# Designing an antibody against a Serratia ATP-grasp domain-containing protein

Let's begin with a tryptophan. It sits in a helix between a proline and an arginine, offering a broad aromatic face for packing and a ring nitrogen for hydrogen bonding. It belongs to our target, an ATP-grasp domain-containing protein from Serratia.

Here is the target: MNEKLGIPLKVWNGIEFGSYIEIAQEVQSKSDDTKRWIALYALQKMTEEMKNSVHSYDFIKKSKDFMYCVVDFEIPIRIIEFNDGFDVGDAVNLKYFTADTEDELVSIFKKEGINPELFVPPWRCDYPT

And here is our starting binder, an antibody Fv: VH: QVQLQESGPGLVKPSETLSLTCTVSGFSVRNKFLHWVRQAPGKGLEWLGVIRGSSYRKYNTPFTSRLTISVDTSKNQFSLKLSSVTAADTAVYYCAREKHYAISHWGQGTLVTVSS VL: EIVLTQSPDFQSVTPKEKVTITCRASQSVGTSLHWYQQKPDQSPKLLIKHVEDSGSGIPSRFSGSGSGTDFTLTINSLEAEDAATYYCQQHKKYPLTFGQGTKLEIK

Here is the predicted structure of the unmutated complex.
Amino acid sequence: MNEKLGIPLKVWNGIEFGSYIEIAQEVQSKSDDTKRWIALYALQKMTEEMKNSVHSYDFIKKSKDFMYCVVDFEIPIRIIEFNDGFDVGDAVNLKYFTADTEDELVSIFKKEGINPELFVPPWRCDYPT
Amino acid sequence: QVQLQESGPGLVKPSETLSLTCTVSGFSVRNKFLHWVRQAPGKGLEWLGVIRGSSYRKYNTPFTSRLTISVDTSKNQFSLKLSSVTAADTAVYYCAREKHYAISHWGQGTLVTVSS
Amino acid sequence: EIVLTQSPDFQSVTPKEKVTITCRASQSVGTSLHWYQQKPDQSPKLLIKHVEDSGSGIPSRFSGSGSGTDFTLTINSLEAEDAATYYCQQHKKYPLTFGQGTKLEIK
Repeated sequence: MNEKLGIPLKVWNGIEFGSYIEIAQEVQSKSDDTKRWIALYALQKMTEEMKNSVHSYDFIKKSKDFMYCVVDFEIPIRIIEFNDGFDVGDAVNLKYFTADTEDELVSIFKKEGINPELFVPPWRCDYPT
Repeated sequence: QVQLQESGPGLVKPSETLSLTCTVSGFSVRNKFLHWVRQAPGKGLEWLGVIRGSSYRKYNTPFTSRLTISVDTSKNQFSLKLSSVTAADTAVYYCAREKHYAISHWGQGTLVTVSS
Repeated sequence: EIVLTQSPDFQSVTPKEKVTITCRASQSVGTSLHWYQQKPDQSPKLLIKHVEDSGSGIPSRFSGSGSGTDFTLTINSLEAEDAATYYCQQHKKYPLTFGQGTKLEIK
């Protein structure tokens, strides 16, 4: 366990070692016709090219000057059922938060009711890409 | 259903350019990690390169001067060009999609023979 | 460049037996190691991702283990349809590399 963040140490070490740039969790959706994910992006692990590409997600481009971005979004189940290639571009009700320090991340987790112990590598929660 | 399908000439003359297109259905090629891999007859798999978006490209070292990978989001396709080919470039060429750092979906492959 | 060396190159096996294939990396790849199955005249298929996680639709008789430089693919109770060539592949560092392959035949 990362003591400050509350993220499982093995999961956080993957960010630190550069094995992946985001971690995520599938969480209870607000409605029964969507699925919902929360993700944490380590923006310093992304190149400036990736952050500034016209093809990058809006929340990435708008967060580019921060160390971290936390995103919370839903994808309609109808889209999931008809398209196994869905990604964050299909999201509705997307909101995001930026942070430069681990203390700011902890504040986001607390304010938004995010349980950091549930973060996993993106393939362990079928994170949309 | 996710599908990738390679297309292009099966025969290419030495010194010319090998050109292949991968047509994709079941997902958008936009901002996806898309790979080309080849396999010479009776041999193992050789990674050629990857593309993501407008500017992210990585090519295997022997191919950096001859290989170009491109993506066309409007046609939902991505392409390979390999210049100055020789008989050593004869192989089955696969296009493929990466998801979560693993190559999750492969095309059926197309044989390209380099011969006079 | 990270070289992956598989063992054995070839194995002839009896149905229902346990089969073990190894992959050794020339430097650590952490857990960024995947296994693919390629049946004759077919494209490769993702079998095991990230050392131990099943690919989509993969039978439970396939499992993976290891970390760092030493990895193992295990087939419990081999079936005739498992006759194929198996490749390990690393995604720790570009260029991405594959092992030389292990061909399994059924006796």

Every structure and outcome you will meet is a computed prediction, untested by experiment. Binder residues are marked HC for the heavy chain or LC for the light chain, and unmarked residues are the target's. Numbering runs sequentially along each chain, without an antibody numbering scheme. We compare each variant with the parent, meaning the best design so far.

## 1. HC serine 55 to histidine

We start in CDR-H2, where HC Ser55 rests against target Glu49 and hydrogen bonds to it. With histidine here, predicted target engagement is comparable to the parent's. The ring only grazes Glu49, so the serine's bond seems dispensable. We keep the starting design.

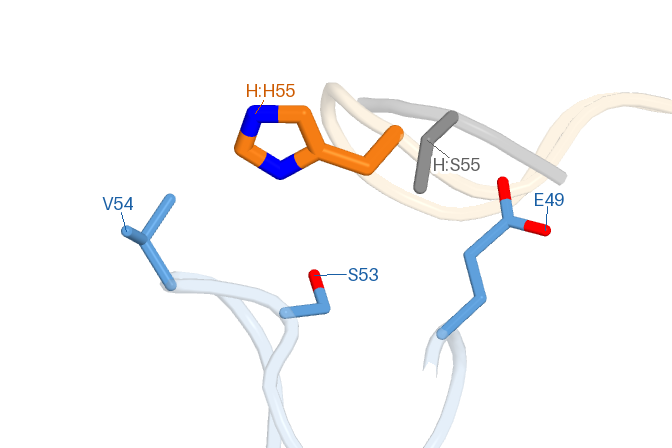
HC serine 55 to histidine, with the old side chain in gray, the new one in orange, and target Glu49, Ser53 and Val54 in blue. Only one of the repeated predictions is pictured each time, with dashes for its possible hydrogen bonds; some don't hold up in repeat predictions, and the text doesn't count them.

## 2. HC tyrosine 56 to phenylalanine and HC tyrosine 101 to isoleucine

HC Tyr56 lies against target Met50. HC Tyr101, in CDR-H3, meets Tyr20 and hydrogen bonds to the Ile21 backbone. The model says this pair greatly weakens the interface. It finds no reliable binding position, so we cannot inspect contacts. I suspect the isoleucine, since phenylalanine at least preserves a ring. We discard both mutations.

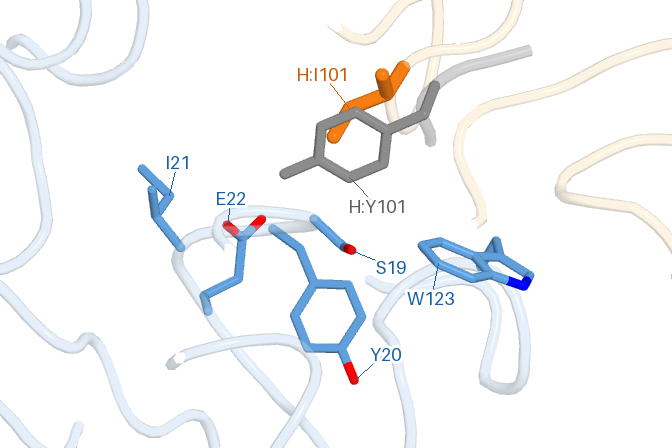
HC tyrosine 101 to isoleucine, with target Tyr20, Ile21 and Glu22.

## 3. HC asparagine 31 to leucine

In CDR-H1, HC Asn31 touches target His55 and hydrogen bonds to its backbone. Putting leucine here should make binding about the same. Leucine loses the bond but spreads along the loop from His55 to Tyr57, plausibly an even trade. The parent stays.

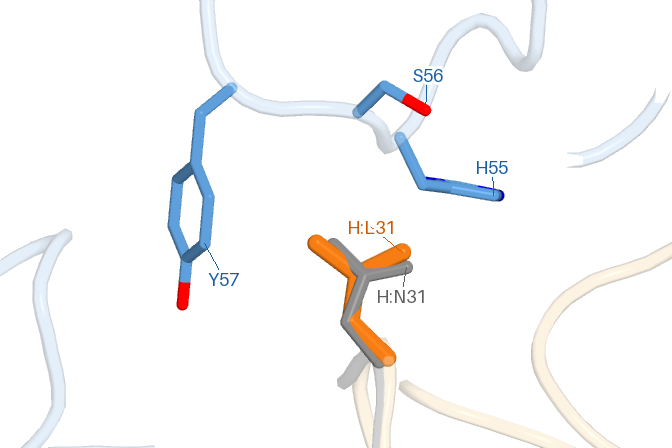
HC asparagine 31 to leucine, with target His55, Ser56 and Tyr57.

## 4. HC serine 54 to glycine and HC tyrosine 56 to phenylalanine

HC Ser54 brushes target Ser53 and His55, while HC Tyr56 covers Met50. With both mutations, predicted affinity stays about where it was, and we adopt neither. The glycine backbone hydrogen bonds to His55, and phenylalanine still covers Met50. The tyrosine's hydroxyl looks unnecessary, which points toward losing HC Tyr101 as the trouble in variant 2.

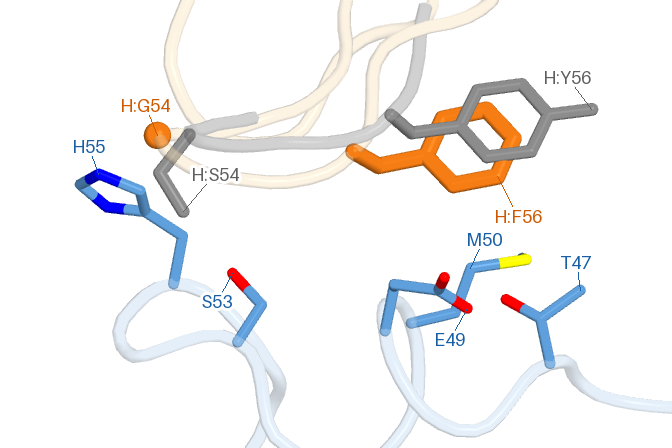
HC serine 54 to glycine and HC tyrosine 56 to phenylalanine, with target Met50, Ser53 and His55.

## 5. HC lysine 32 to asparagine

Now consider a charge. HC Lys32 forms a salt bridge with target Asp87 and leans on Thr129. After the mutation, computed affinity is essentially the same. Yet asparagine makes no lasting contact, and HC Arg97 loses its bond to the Thr129 backbone. Perhaps these polar groups are nearly as well served by water. The parent stands.

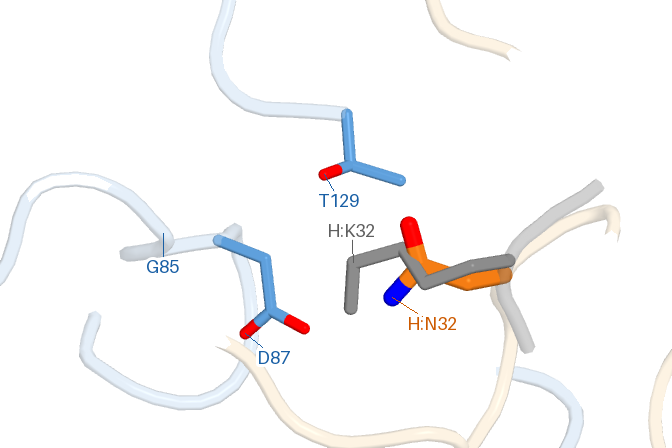
HC lysine 32 to asparagine, with target Gly85, Asp87 and Thr129.

## 6. HC phenylalanine 27 to tryptophan and HC arginine 52 to glycine

HC Phe27 rests on target Gly85, and HC Arg52 just reaches Met50 and Ser56. The thing to know about this pair is that it leaves the predicted interaction about as strong. Tryptophan still meets Gly85, and the new glycine's backbone bonds to Ser53, while HC Gly26 loses its bond to Gly85. Gain and loss may cancel. We keep neither mutation.

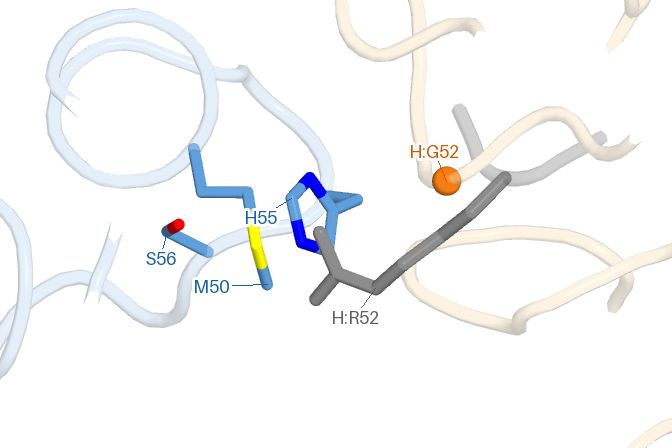
HC arginine 52 to glycine, with target Met50, His55 and Ser56.

## 7. HC asparagine 31 to leucine and HC serine 54 to phenylalanine

Both positions face target His55: HC Asn31 bonds to its backbone, and HC Ser54 skims it and Ser53. Modelled engagement comes out comparable to the parent's, so the parent remains. Leucine lies along His55 and Ser56, but phenylalanine hardly reaches His55. The extra bulk apparently finds little to cover.

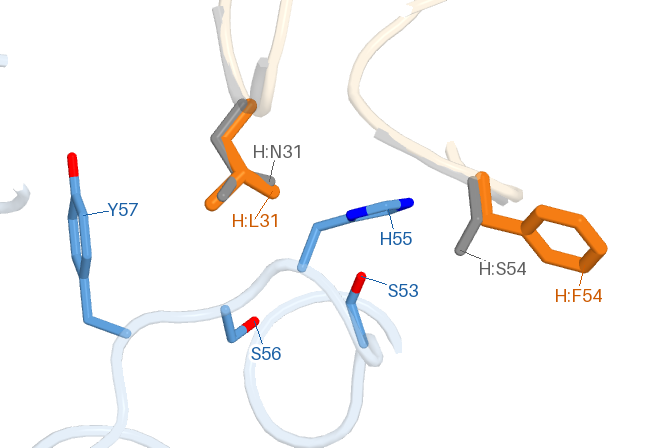
HC asparagine 31 to leucine and HC serine 54 to phenylalanine, with target Ser53, His55 and Ser56.

## 8. HC glycine 26 to histidine and HC histidine 100 to isoleucine

HC Gly26 shares a backbone hydrogen bond with target Gly85. HC His100, in CDR-H3, nestles among Pro122, Trp123, Tyr127 and Thr129, bonding to the Tyr127 backbone. The model says these mutations severely weaken the interface, and we drop them. No dependable complex emerges. Isoleucine lacks histidine's flat, polar ring, a plausible cause, although either mutation could be responsible.

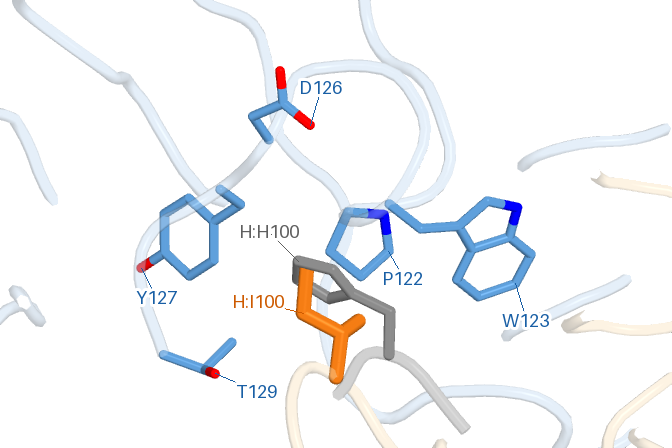
HC histidine 100 to isoleucine, with target Pro122, Trp123, Tyr127 and Thr129.

## 9. HC histidine 100 to leucine and HC tyrosine 101 to asparagine

These neighbours span two target patches, HC His100 beside Trp123 and HC Tyr101 beside Tyr20, and each bonds to target backbone. Introducing both mutations should make binding much weaker. The antibody's placement becomes uncertain. Probably the replacements cannot reproduce the rings' packing, but we cannot divide the blame. Neither goes forward.

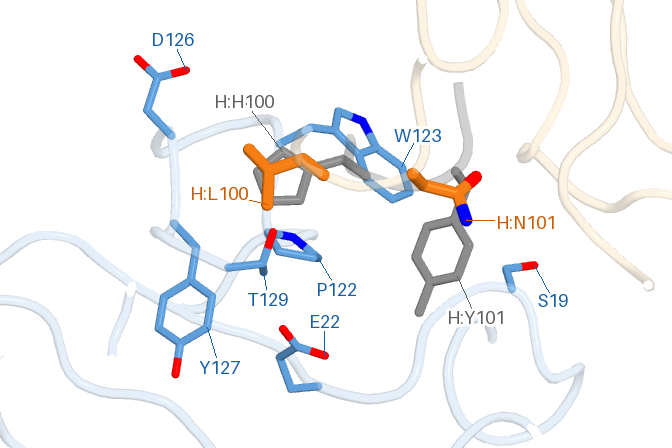
HC histidine 100 to leucine and HC tyrosine 101 to asparagine, with target Glu22, Trp123 and Tyr127.

## 10. HC arginine 30 to phenylalanine and LC histidine 50 to leucine

HC Arg30 lies against target His55, and LC His50, in CDR-L2, against Trp123. With this pair, predicted affinity falls sharply, so we set it aside. There is no trustworthy structure to explain why. Leucine may suit the tryptophan poorly, or a rigid phenylalanine may not fit where flexible arginine does.

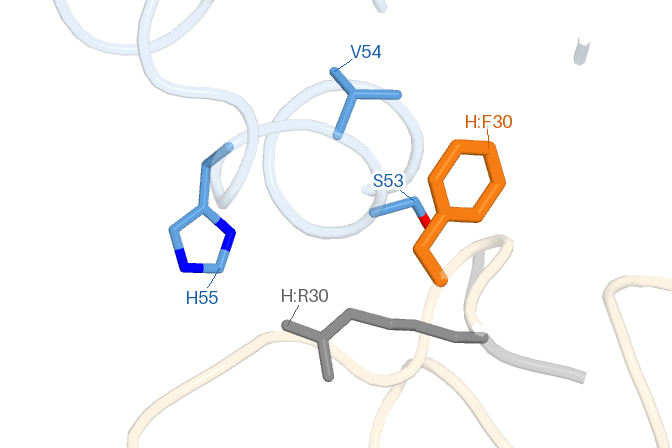
HC arginine 30 to phenylalanine, with target Ser53, Val54 and His55.

## 11. HC asparagine 31 to threonine and HC histidine 100 to isoleucine

Both original residues hydrogen bond to target backbone, HC Asn31 at His55 and HC His100 at Tyr127. After these mutations, expected affinity is far lower, and the parent stays. Again the binding position is unresolved. Every variant lacking HC His100 has fared this way, which implicates its ring, although it is never mutated alone.

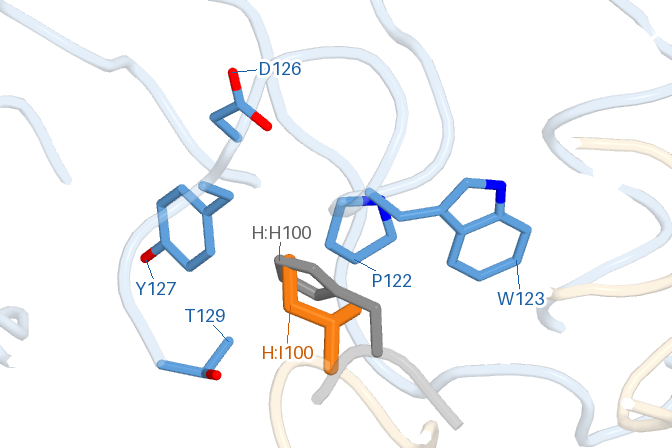
HC histidine 100 to isoleucine, with target Trp123, Asp126 and Tyr127.

## 12. HC arginine 52 to leucine and HC tyrosine 56 to phenylalanine

Back in CDR-H2, HC Arg52 grazes target Met50 and Ser56, while HC Tyr56 sits on Met50. What matters about this pair is that it strengthens the predicted interaction, giving us a new parent.

Leucine settles against Met50, phenylalanine covers Glu49 and Met50, and HC Asn31 gains contact with Ser56 and Tyr57. A methionine on a helix plausibly prefers such nonpolar company. Variants 4 and 6 gain nothing with the phenylalanine or without the arginine, so leucine may be important, alone or in partnership.

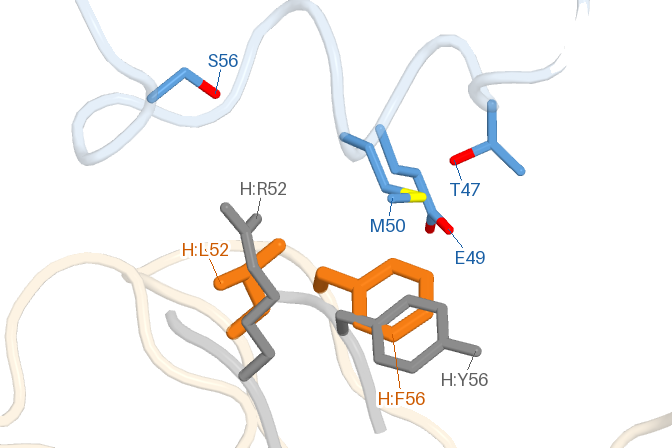
HC arginine 52 to leucine and HC tyrosine 56 to phenylalanine, with target Glu49, Met50 and Ser56.

## 13. HC phenylalanine 56 to leucine

This mutation replaces the ring now covering target Glu49 and Met50. Predicted engagement is reduced relative to the parent, so phenylalanine stays. Leucine touches the same residues, and my inference is that a broad, flat ring fits them better than a smaller, branched side chain.

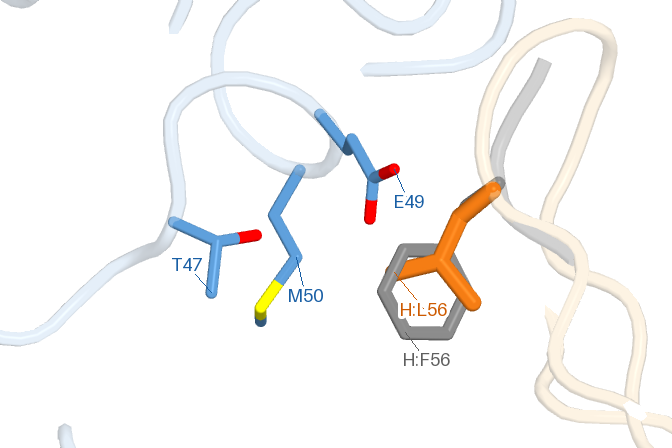
HC phenylalanine 56 to leucine, with target Thr47, Glu49 and Met50.

## 14. LC leucine 96 to glutamine

LC Leu96, in CDR-L3, has no persistent contact with the target. The model says glutamine here strengthens the interface, and this variant becomes the parent. Glutamine makes no persistent contact either, so the contacts do not explain the gain.

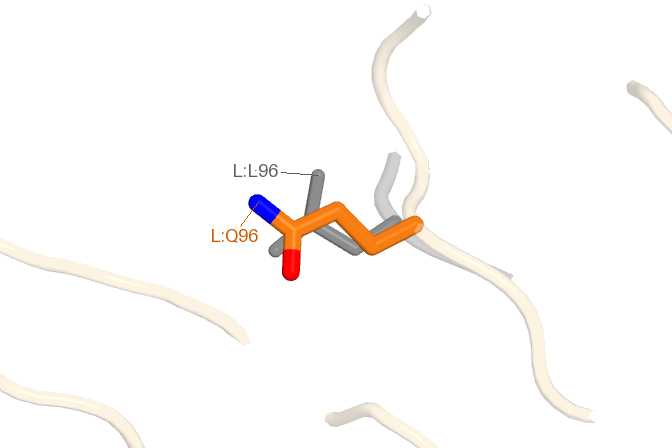
LC leucine 96 to glutamine, with no target residue near enough to show.

## 15. HC glycine 53 to threonine

HC Gly53, in CDR-H2, lightly touches target Ser53 and His55. Adding threonine should make binding weaker. It only brushes Ser53, while HC Asn31 and HC Thr73 lose their packing against His55, and HC Leu52 leaves Met50. A branched side chain may shift this loop and its neighbours. We retain glycine.

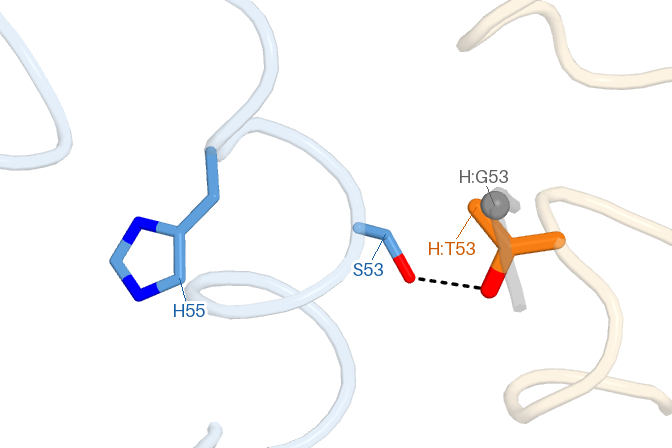
HC glycine 53 to threonine, with target Ser53 and His55.

## 16. HC glycine 26 to alanine and LC lysine 92 to leucine

HC Gly26 hydrogen bonds to the backbone of target Gly85, and LC Lys92, in CDR-L3, to that of Phe17. With these mutations, predicted affinity rises, and both enter the parent.

Leucine now packs against Phe17, while alanine only skims Asn83 and Asp84. HC Asn31 gains a bond to Ser56 but leaves Tyr57. HC Leu52 trades Met50 for packing and a backbone bond with Ser53, and HC Lys32 loses its packing against Asp87. Leucine against an aromatic ring is an appealing explanation, but neither mutation is tested alone.

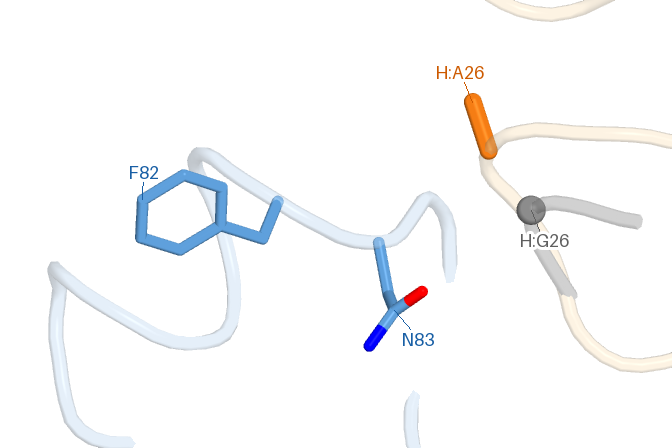
HC glycine 26 to alanine, with target Phe82 and Asn83.

## 17. LC lysine 49 to leucine and LC histidine 50 to valine

LC Lys49, in the framework, and LC His50 both press against target Trp123. After these mutations, computed affinity is lower, and we keep the parent. Both replacements still touch Trp123. HC Lys32 regains packing against Asp87 and LC Thr31 bonds to Ser19, but CDR-H2 loses hydrogen bonds to Glu49 and Ser53. Smaller aliphatic side chains may seat the whole antibody differently.

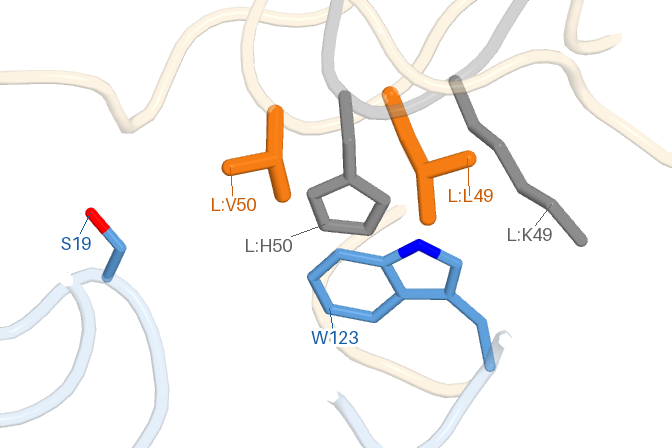
LC lysine 49 to leucine and LC histidine 50 to valine, with target Ser19 and Trp123.

## What this target wants

Our best design is variant 16, predicted to bind far better than the start, with a confidently modelled interface. It carries HC glycine 26 to alanine, HC arginine 52 to leucine, HC tyrosine 56 to phenylalanine, LC lysine 92 to leucine and LC leucine 96 to glutamine.

Here is its sequence: VH: QVQLQESGPGLVKPSETLSLTCTVSAFSVRNKFLHWVRQAPGKGLEWLGVILGSSFRKYNTPFTSRLTISVDTSKNQFSLKLSSVTAADTAVYYCAREKHYAISHWGQGTLVTVSS VL: EIVLTQSPDFQSVTPKEKVTITCRASQSVGTSLHWYQQKPDQSPKLLIKHVEDSGSGIPSRFSGSGSGTDFTLTINSLEAEDAATYYCQQHLKYPQTFGQGTKLEIK

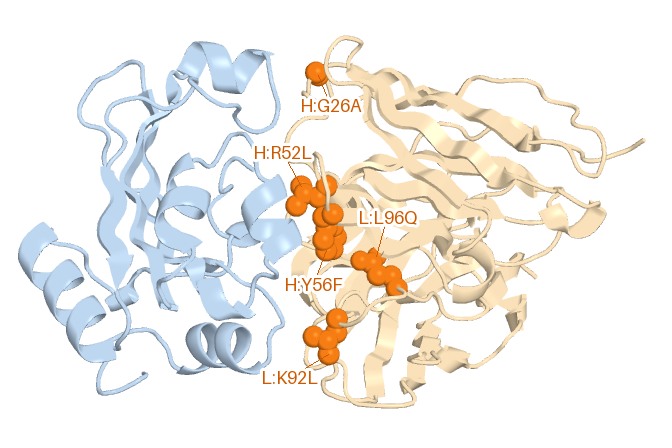
The final complex, with the target in pale blue, the binder in pale orange, and side chains that differ from the start as orange spheres.

So let's return to our tryptophan. The predictions favor surrounding Trp123 with HC His100, LC Lys49 and LC His50. Acidic side chains complete that patch, with LC Glu52 pairing with Lys10 and Arg124, and LC Asp53 with Arg124, though neither is varied. Nearby, they favor aromatic HC Tyr101 against Tyr20 and Glu22.

Along the target stretch from Glu49 to Ser56, the favored arrangement is nonpolar HC Leu52, tiny HC Gly53 and aromatic HC Phe56. The predictions also favor LC Leu92 against Phe17, together with HC Ala26, and polar LC Gln96 for reasons we cannot see. HC positions 31, 32, 54 and 55 tolerate the replacements tried, without gain.

What they chiefly discourage is adding bulk at HC position 53, or exchanging the rings that meet Trp123, Tyr20 and Met50 for aliphatic side chains. On this target, shape and hydrogen bonding appear to matter in ways that hydrophobicity alone cannot replace.